# Editing an antibody against ribosomal protein bL17

The target is bL17, a protein of the large ribosomal subunit of Streptococcus thermophilus. The site spans several strands and the neighbouring helices and loops, where hydrophobic side chains lie among charged ones.

Target sequence: MAYRKLGRTSSQRKAVLRDLTTDLIINEAIVTTEARAKEIRKTVEKMITLGKRGDLHARRQAAAFVRNEIASESYDEATDKYTSTTALQKLFSEIAPRYTERNGGYTRILKTEPRRGDAAPMAIIELV

Starting antibody Fv: VH: QVQLQESGPGLVKPSETLSLTCTVSGFSVSNSTMHWVRQAPGKGLEWLGVIFSRGYAYYNTPFTSRLTISVDTSKNQFSLKLSSVTAADTAVYYCARLLTSSENHWGQGTLVTVSS VL: EIVLTQSPDFQSVTPKEKVTITCRASQSVGSNLHWYQQKPDQSPKLLIKHATTLQSGIPSRFSGSGSGTDFTLTINSLEAEDAATYYCQQDESLPYTFGQGTKLEIK

The two are predicted to dock like this:
Amino acid sequence: MAYRKLGRTSSQRKAVLRDLTTDLIINEAIVTTEARAKEIRKTVEKMITLGKRGDLHARRQAAAFVRNEIASESYDEATDKYTSTTALQKLFSEIAPRYTERNGGYTRILKTEPRRGDAAPMAIIELV
Amino acid sequence: QVQLQESGPGLVKPSETLSLTCTVSGFSVSNSTMHWVRQAPGKGLEWLGVIFSRGYAYYNTPFTSRLTISVDTSKNQFSLKLSSVTAADTAVYYCARLLTSSENHWGQGTLVTVSS
Amino acid sequence: EIVLTQSPDFQSVTPKEKVTITCRASQSVGSNLHWYQQKPDQSPKLLIKHATTLQSGIPSRFSGSGSGTDFTLTINSLEAEDAATYYCQQDESLPYTFGQGTKLEIK
């Protein structure tokens, strides 16, 4: 299996972290392995720090990492119109403003029971 | 000023569904993780479950088949439903914020009696 | 599930004396153990967070110590108003769990 460690593992690991970080931004709490939760903590707190800056450069940096996915949709009865919010928009307009008074410590990891099949240590990571 | 207030019927018949609402003021439920805890008369505290800010819920093992915790962000409220109740479900029910910082708040509790 | 076992279950204590209550976890909770006081017909009140940190507004006669699996709540020079039931609680893992409680009475 030496093949798998030649650069591909790094690319695959980054892709998984992007997906999970995006999922955490969308859902604000996700279930994953404890090991992945610890890695996601680093990446999502970096994204929140970029969201707190809020400038165009920070938005471009975050856009390079956060997937282009829909976080929410809302229906406005007055205009008979759907409005969707992307994960990136949610990061900058909803999540980051919560933390203007705080530097770091934006997430919490709660251990849960091991996964049944392979007994992997599991956790919930949540925004706090 | 943060406040949590439980409400609902104080008497529930066996086999029916216990339904409670926690009304929250002083913070937004959309930004907070909320818990339900109960205490049978003369007994200790029993953790029931948690709901995270976006509606994901995790229930204590004995309650996974009977308990539903939900959130209504438009009303700034949390709800608890416990189905198929028995006398063993008679307790004071609390909604609470159980964070490890200065954000530890409990409602006053509401007694629910399960009786014929 | 992490089981928390308190000792003693009940204690009758003379005013001004030192009181020690212990909490043992079935597995490590690090410092994620908290102490509550509950008086009759009242909600639990947080006393100590993260094993050792006194909550704002709590008298300094209360202190907490320990980490991992063994924790202690100490009341130095007990006051009559301290008659209550005391609980430890862990939030290291879900489900959250409470100790069975320690009831203190004043002689």
């Amino acid at each position: 299996m030496a093949y798998r460690k030649l650069g591909r593992t790094s690319s695959q690991r980054k892709a998984v972290l992007r997906d999970l970080t995006t999922d955490l931004i969308i859902n604000e709490a996700i279930v994953t392995t404890e090991a992945r939760a610890k890695e996601i903590r680093k990446t999502v707190e970096k994204m929140i720090t970029l969201g707190k800056r809020g400038d165009l450069h920070a938005r471009r940096q975050a856009a390079a990492f956060v997937r282009n996915e829909i976080a929410s949709e809302s229906y406005d009865e007055a205009t008979d119109k759907y409005t969707s919010t992307t994960a990136l928009q949610k990061l900058f307009s909803e999540i980051a403003p919560r933390y203007t008074e705080r530097n770091g410590g934006y997430t919490r990891i709660l251990k849960t029971e091991p996964r049944r099949g392979d007994a992997a240590p599991m956790a919930i990571i949540e925004l706090v | 000023q943060v406040q949590l207030q439980e409400s609902g019927p104080g008497l529930v018949k066996p086999s029916e569904t216990l339904s409670l609402t926690c009304t929250v003021s002083g913070f937004s439920v959309s930004n907070s993780t909320m818990h339900w805890v109960r205490q049978a008369p003369g007994k200790g505290l029993e953790w029931l479950g948690v709901i995270f800010s976006r509606g994901y819920a995790y229930y204590n093992t004995p309650f996974t088949s009977r308990l539903t915790i939900s959130v209504d962000t438009s009303k700034n409220q949390f709800s608890l439903k416990l189905s198929s109740v028995t006398a063993a479900d008679t307790a004071v029910y609390y909604c609470a914020r159980l964070l490890t910082s200065s954000e530890n708040h409990w409602g006053q509790g509401t007694l629910v009696t399960v009786s014929s | 599930e992490i089981v928390l076992t308190q000792s003693p279950d009940f204690q009758s204590v003379t005013p001004k004396e030192k009181v020690t209550i212990t909490c043992r976890a079935s597995q490590s909770v690090g410092s994620n153990l908290h102490w509550y006081q509950q008086k009759p017909d009242q909600s639990p009140k947080l006393l100590i967070k993260h094993a050792t940190t006194l909550q704002s507004g709590i008298p300094s006669r209360f202190s907490g110590s320990g980490s991992g699996t063994d924790f202690t709540l100490t009341i130095n020079s007990l006051e009559a108003e301290d008659a209550a039931t005391y609980y430890c609680q862990q939030d290291e893992s879900l489900p959250y769990t409470f100790g069975q409680g320690t009831k203190l009475e004043i002689k």

All structures here are predictions, and the rankings are calculated from them rather than measured. Numbering runs sequentially along each chain. Antibody residues are labelled heavy-chain or light-chain; all others belong to the target.

## Variant 1

Heavy-chain N31Y replaces a CDR-H1 asparagine that hydrogen-bonds to Arg98, and heavy-chain T100D replaces a CDR-H3 threonine that grazes Arg108. The variant ranks far worse than the starting design. No reliable pose emerges, so contacts cannot tell us whether bulk or charge is responsible.

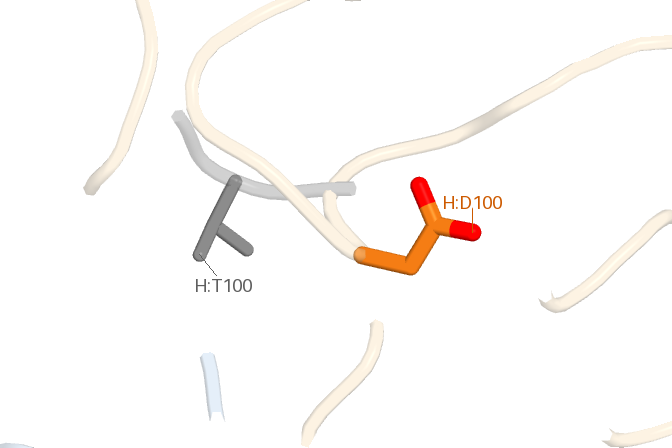
Heavy-chain T100D, overlaid on the new pose, with the old side chain gray and the new orange; target residues, blue elsewhere, are too distant to appear. Throughout, dashed lines are the polar contacts of just the one model drawn; the discussion ignores those that don't recur across predictions.

## Variant 2

Light-chain D91E and E92D change the lengths of two CDR-L3 acids, which pair with Arg108 and Lys111, respectively. The ranking hardly moves. Both salt bridges survive, suggesting that these flexible basic partners accommodate either length.

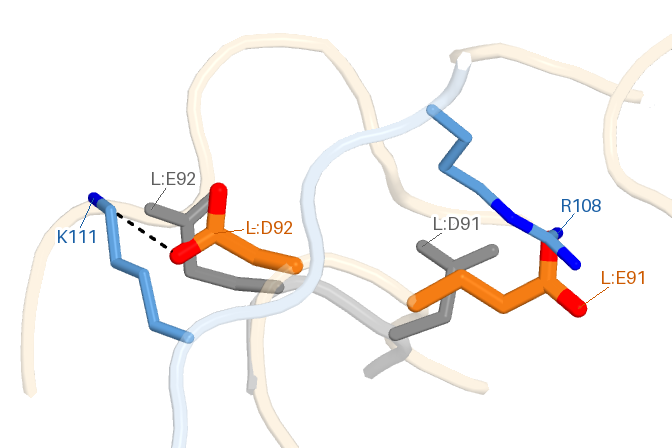
Light-chain D91E and E92D with Arg108 and Lys111.

## Variant 3

Heavy-chain N31H alters the partner of Arg98, while heavy-chain Y58N removes a CDR-H2 tyrosine that lies against Thr112 and hydrogen-bonds to Glu113. This ranks about the same as the start. The pose shifts, and the histidine bonds to Asn27 and the Ala71 backbone. Such gains may offset the packing lost at Ala29, Leu110 and Thr112.

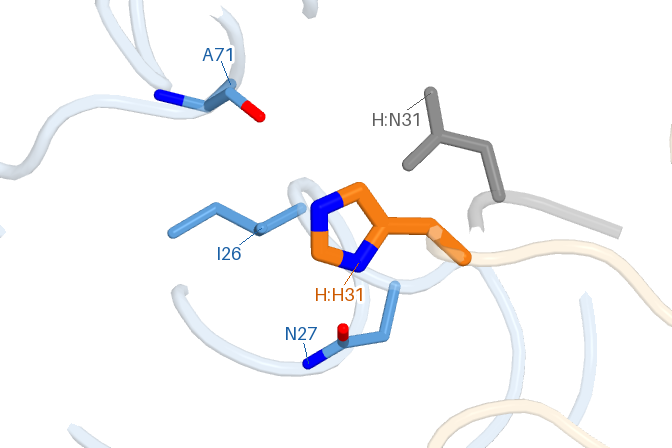
Heavy-chain N31H, overlaid on the new pose, with Ile26, Asn27 and Ala71.

## Variant 4

Heavy-chain N31H, beside Arg98, now accompanies heavy-chain R54G, which removes a CDR-H2 arginine paired with Glu28 but close to Lys90. The ranking is essentially unchanged. Histidine keeps the Arg98 bond, and glycine makes little contact. Relief of repulsion from Lys90 may compensate for the missing salt bridge.

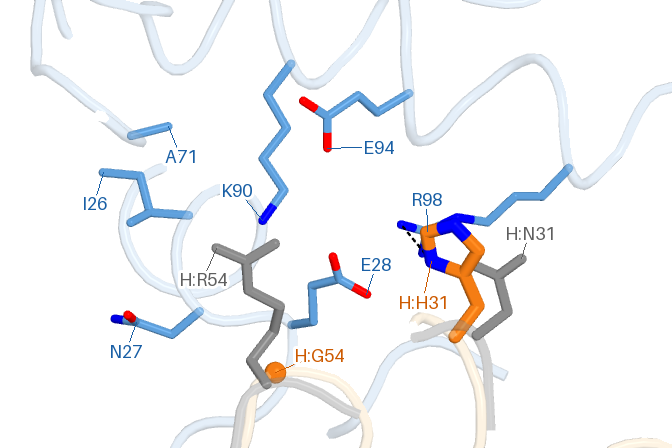
Heavy-chain R54G and N31H with Asn27, Glu28, Lys90 and Arg98.

## Variant 5

Heavy-chain Y58N takes the ring away from Thr112 and Glu113, and heavy-chain T100Q lengthens a side chain that skims Arg108. The pair ranks worse. In a shifted pose, the asparagine finds no lasting partner and the glutamine only brushes the surface. Heavy-chain Phe52 also leaves Ala29 and Glu126, so lost packing is a plausible cause.

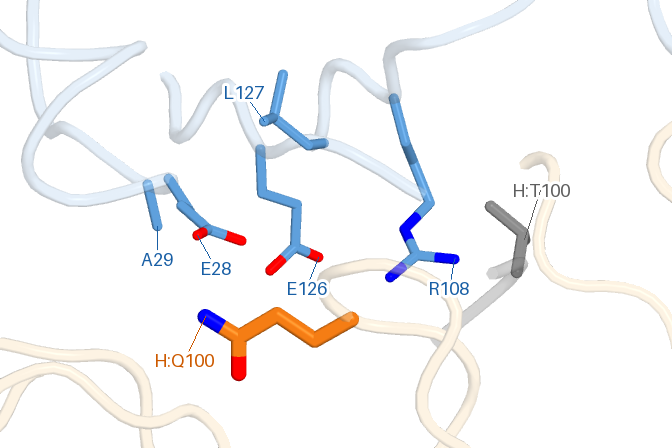
Heavy-chain T100Q, overlaid on the new pose, with Glu28, Arg108 and Glu126.

## Variant 6

Light-chain D91E extends the acid facing Arg108. Light-chain L94H replaces a CDR-L3 leucine that rests on Leu110 and Thr112 and shares a backbone hydrogen bond with Lys111. The result ranks far worse, with no dependable pose. Since light-chain D91E is tolerated in variant 2, suspicion falls on placing polar histidine against hydrophobic Leu110.

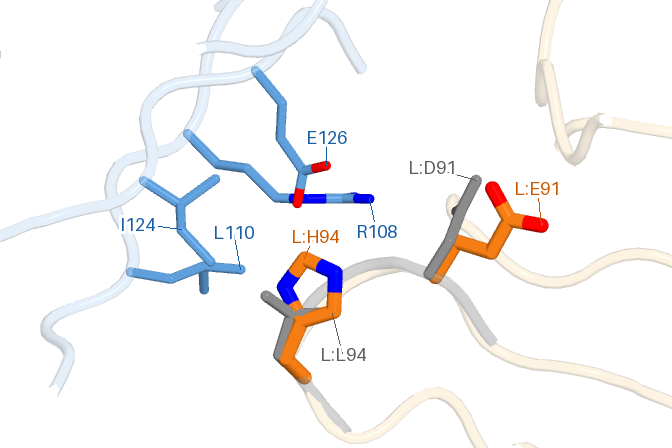
Light-chain L94H and D91E, overlaid on the new pose, with Arg108, Leu110 and Ile124.

## Variant 7

Heavy-chain S53R enlarges a CDR-H2 serine bonded to Glu28, and light-chain D91Y removes the acid paired with Arg108. This variant ranks far worse, and its placement is uncertain. Losing the salt bridge or crowding the interface could each explain it.

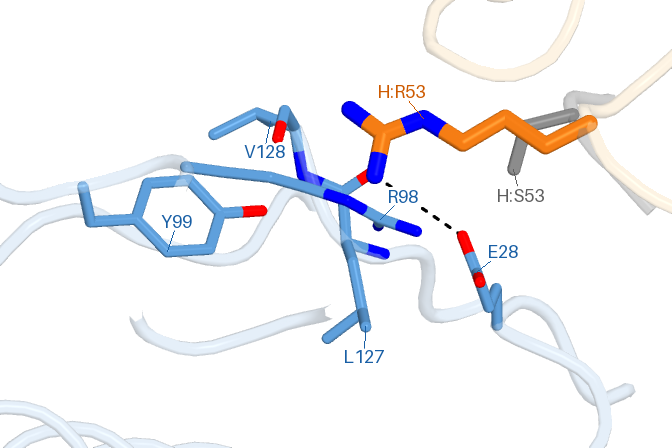
Heavy-chain S53R with Glu28, Arg98 and Val128.

## Variant 8

Light-chain E92W replaces the acid bridging to Lys111, and light-chain L94R replaces the leucine on Leu110 and Thr112. Together they rank far worse. No convincing complex is predicted, perhaps because a charge pair disappears while a new charge lands on a hydrophobic patch.

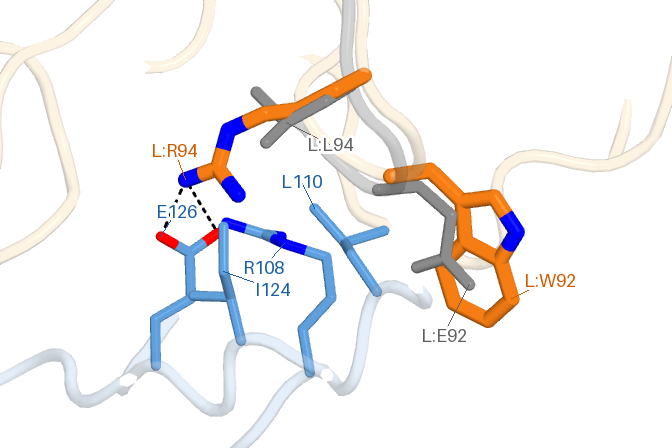
Light-chain E92W and L94R, overlaid on the new pose, with Arg108, Leu110 and Glu126.

## Variant 9

Heavy-chain F52M changes the CDR-H2 ring covering Ala29, Leu110, Ile124 and Glu126, while light-chain L94R changes the leucine that also meets Leu110. The design ranks far worse and has no trustworthy pose. Both edits probably disturb the same hydrophobic patch, though their effects cannot be separated.

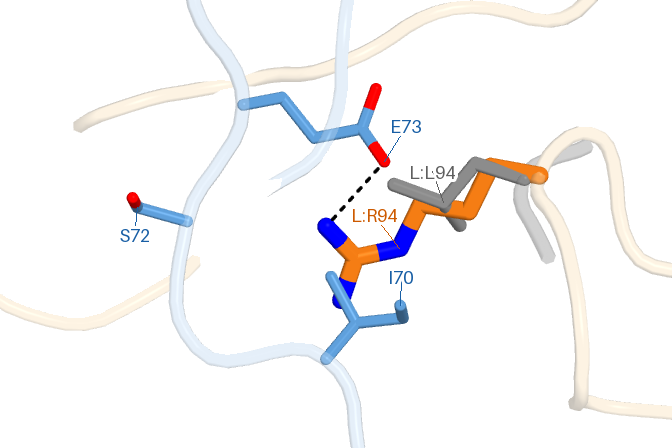
Light-chain L94R, overlaid on the new pose, with Ile70, Ser72 and Glu73.

## Variant 10

Heavy-chain F52H makes the ring on that patch polar, and light-chain S93W enlarges a CDR-L3 serine touching Lys111. This ranks roughly level with the start. Histidine contacts Glu28, Ala29 and Glu126, and tryptophan lies against Lys111. A flat ring may preserve enough of the fit, helped by a new bond from heavy-chain Tyr56 to Glu126.

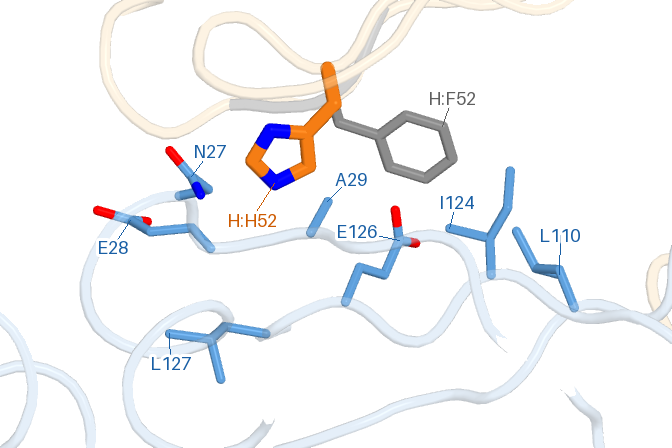
Heavy-chain F52H with Glu28, Ala29, Leu110 and Glu126.

## Variant 11

Heavy-chain N31H, at the Arg98 contact, comes with heavy-chain F52L, at the ring spanning Ala29, Leu110, Ile124 and Glu126. The combination ranks far worse. Histidine turns to Glu28, leucine reaches only Ala29 and Ile124, and light-chain Glu92 loses its backbone bond to Lys111. Because the histidine is tolerated elsewhere, the missing ring is the likelier cause.

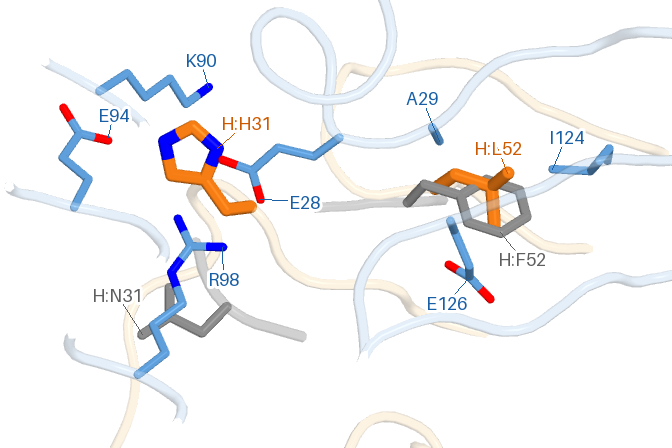
Heavy-chain F52L and N31H with Glu28, Ala29, Arg98 and Ile124.

## Variant 12

Heavy-chain N31H again changes the Arg98 partner, and heavy-chain Y56I replaces a CDR-H2 tyrosine resting on Val31 and Ile124. This ranks better and becomes the best design so far, carrying both edits forward. Histidine hydrogen-bonds to both Glu28 and Arg98, as suits a ring that can donate and accept, while isoleucine keeps the Val31 contact. Earlier variants with this histidine show no gain, so the isoleucine or the combination may matter.

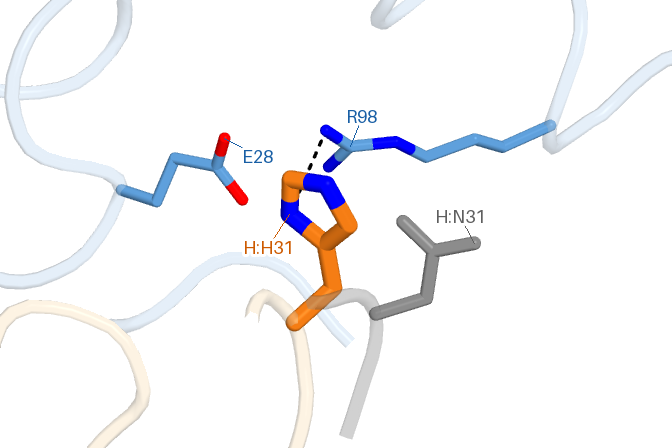
Heavy-chain N31H with Glu28 and Arg98.

## Variant 13

Light-chain E92D shortens the acid at Lys111, and light-chain Y96F strips the hydroxyl from a CDR-L3 tyrosine that bonds to Arg108 and touches Leu110. The variant about matches the best design so far. The Lys111 salt bridge and Leu110 packing persist, suggesting that the hydroxyl is dispensable.

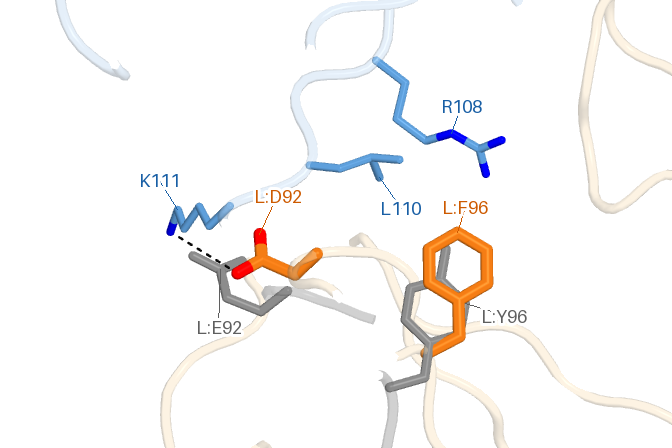
Light-chain E92D and Y96F with Arg108, Leu110 and Lys111.

## Variant 14

Heavy-chain S53P replaces a serine that now only brushes Asn27 and Glu28, alongside light-chain E92D at the Lys111 salt bridge. The pair ranks slightly better, and both edits are kept. Proline settles against Glu28 and may stiffen CDR-H2, while aspartate retains the Lys111 contacts. Neither edit is tested alone.

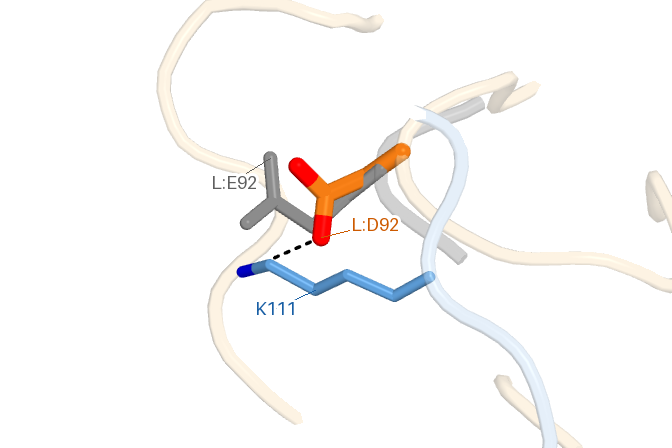
Light-chain E92D with Lys111.

## Variant 15

Heavy-chain H31Q replaces the histidine linking Glu28 and Arg98, and heavy-chain S101H enlarges a CDR-H3 serine just within reach of Val128. The ranking stays about level, and neither is kept. Glutamine touches Arg98 but loses both hydrogen bonds; the new histidine's packing against Arg98, Tyr99 and Val128 may make up the difference.

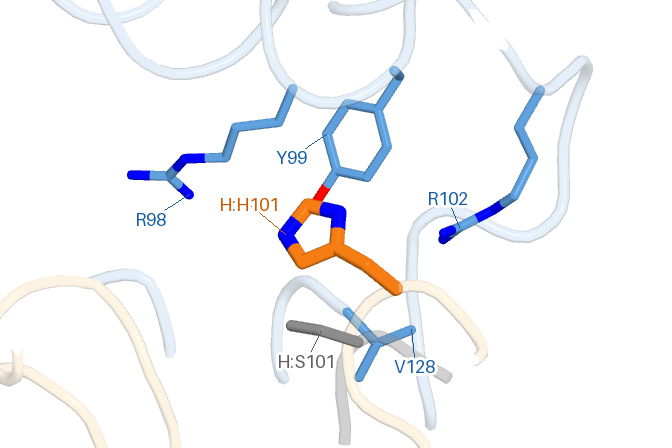
Heavy-chain S101H with Arg98, Tyr99, Arg102 and Val128.

## Variant 16

Heavy-chain R54Q removes an arginine now bonded to the backbones of Ile26 and Ala71, and heavy-chain I56M changes the contact with Val31. This ranks far worse, without a reliable pose. The arginine may have become more important since variant 4 tolerated its loss, or flexible methionine may fit Val31 poorly.

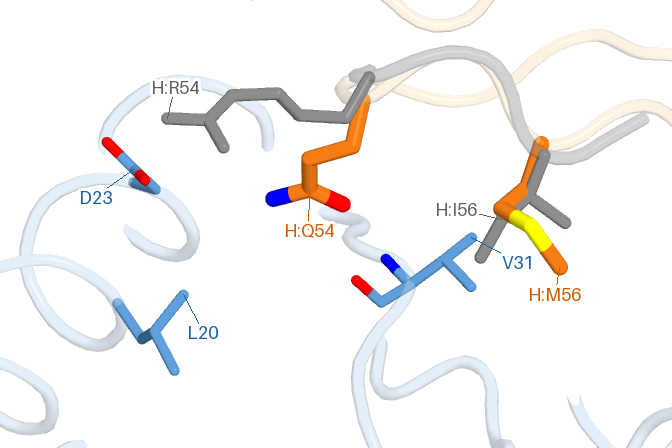
Heavy-chain R54Q and I56M, overlaid on the new pose, with Leu20, Asp23 and Val31.

## Variant 17

Light-chain S93Q lengthens the serine beside Lys111, and light-chain L94W enlarges the leucine on Leu110 and Thr112. The variant ranks far worse and cannot be placed with confidence. Light-chain position 93 accepts even tryptophan in variant 10, so excess bulk at the leucine's position seems more likely to blame.

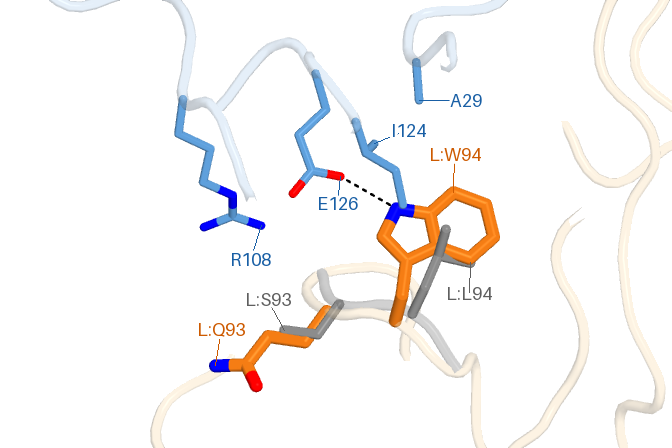
Light-chain L94W and S93Q, overlaid on the new pose, with Ala29, Arg108 and Ile124.

## Variant 18

Heavy-chain E103D shortens a CDR-H3 acid with no persistent target contact, and light-chain Y96F changes the ring against Leu110. The design ranks better, and both edits stay. Phenylalanine still meets Leu110, and aspartate still has no steady partner. Elsewhere, heavy-chain Leu99 gains contact with Val128, and heavy-chain Ser101 with Arg102. The edited residues' own contacts do not explain the gain, which may reflect CDR-H3 settling differently.

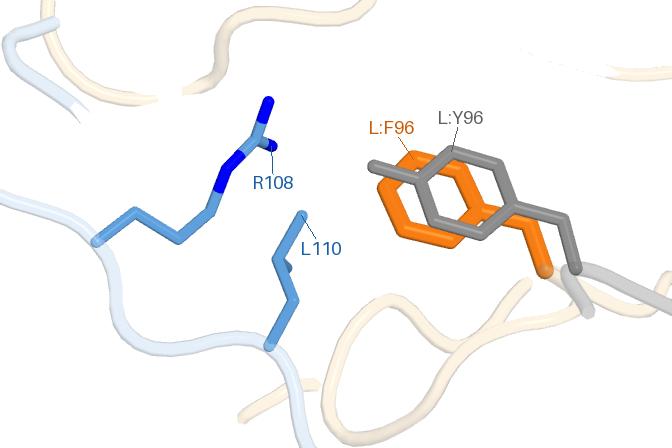
Light-chain Y96F with Arg108 and Leu110.

## What the target wants from a binder

Variant 18 is the best overall, combining heavy-chain N31H, S53P, Y56I and E103D with light-chain E92D and Y96F. It ranks far better than the start, and its interface is predicted with confidence.

Final sequence: VH: QVQLQESGPGLVKPSETLSLTCTVSGFSVSHSTMHWVRQAPGKGLEWLGVIFPRGIAYYNTPFTSRLTISVDTSKNQFSLKLSSVTAADTAVYYCARLLTSSDNHWGQGTLVTVSS VL: EIVLTQSPDFQSVTPKEKVTITCRASQSVGSNLHWYQQKPDQSPKLLIKHATTLQSGIPSRFSGSGSGTDFTLTINSLEAEDAATYYCQQDDSLPFTFGQGTKLEIK

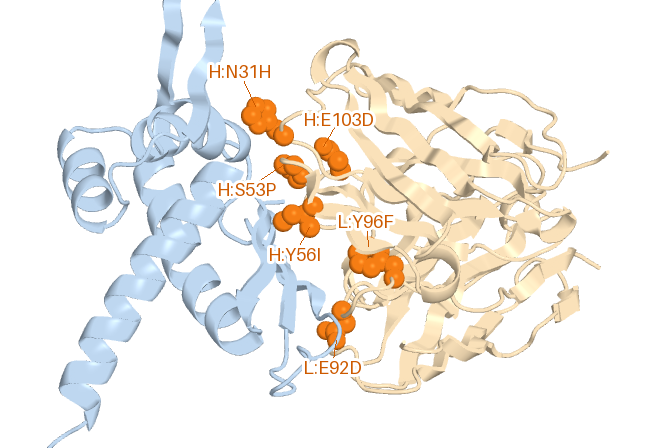
The final complex, with the target pale blue, the antibody pale orange and side chains that differ from the start as orange spheres.

The predictions favor a hydrophobic centre over Ala29, Leu110 and Ile124, supplied by a flat ring at heavy-chain 52, leucine at light-chain 94 and an aromatic ring at light-chain 96. Beside it, they favor acids of either length at light-chain 91 and 92, facing Arg108 and Lys111.

Around the rim, the preferred model uses heavy-chain His31 to link Glu28 and Arg98, heavy-chain Pro53 against Glu28, and heavy-chain Arg54 to reach the target backbone. Branched heavy-chain Ile56 sits on Val31, and heavy-chain Tyr58 covers Thr112 and Glu113.

The predictions argue against polar, charged or oversized replacements at light-chain 94, non-aromatic ones at heavy-chain 52, and aromatics in place of the light-chain acids. Every edit comes paired with another, so these preferences for individual positions remain inferences.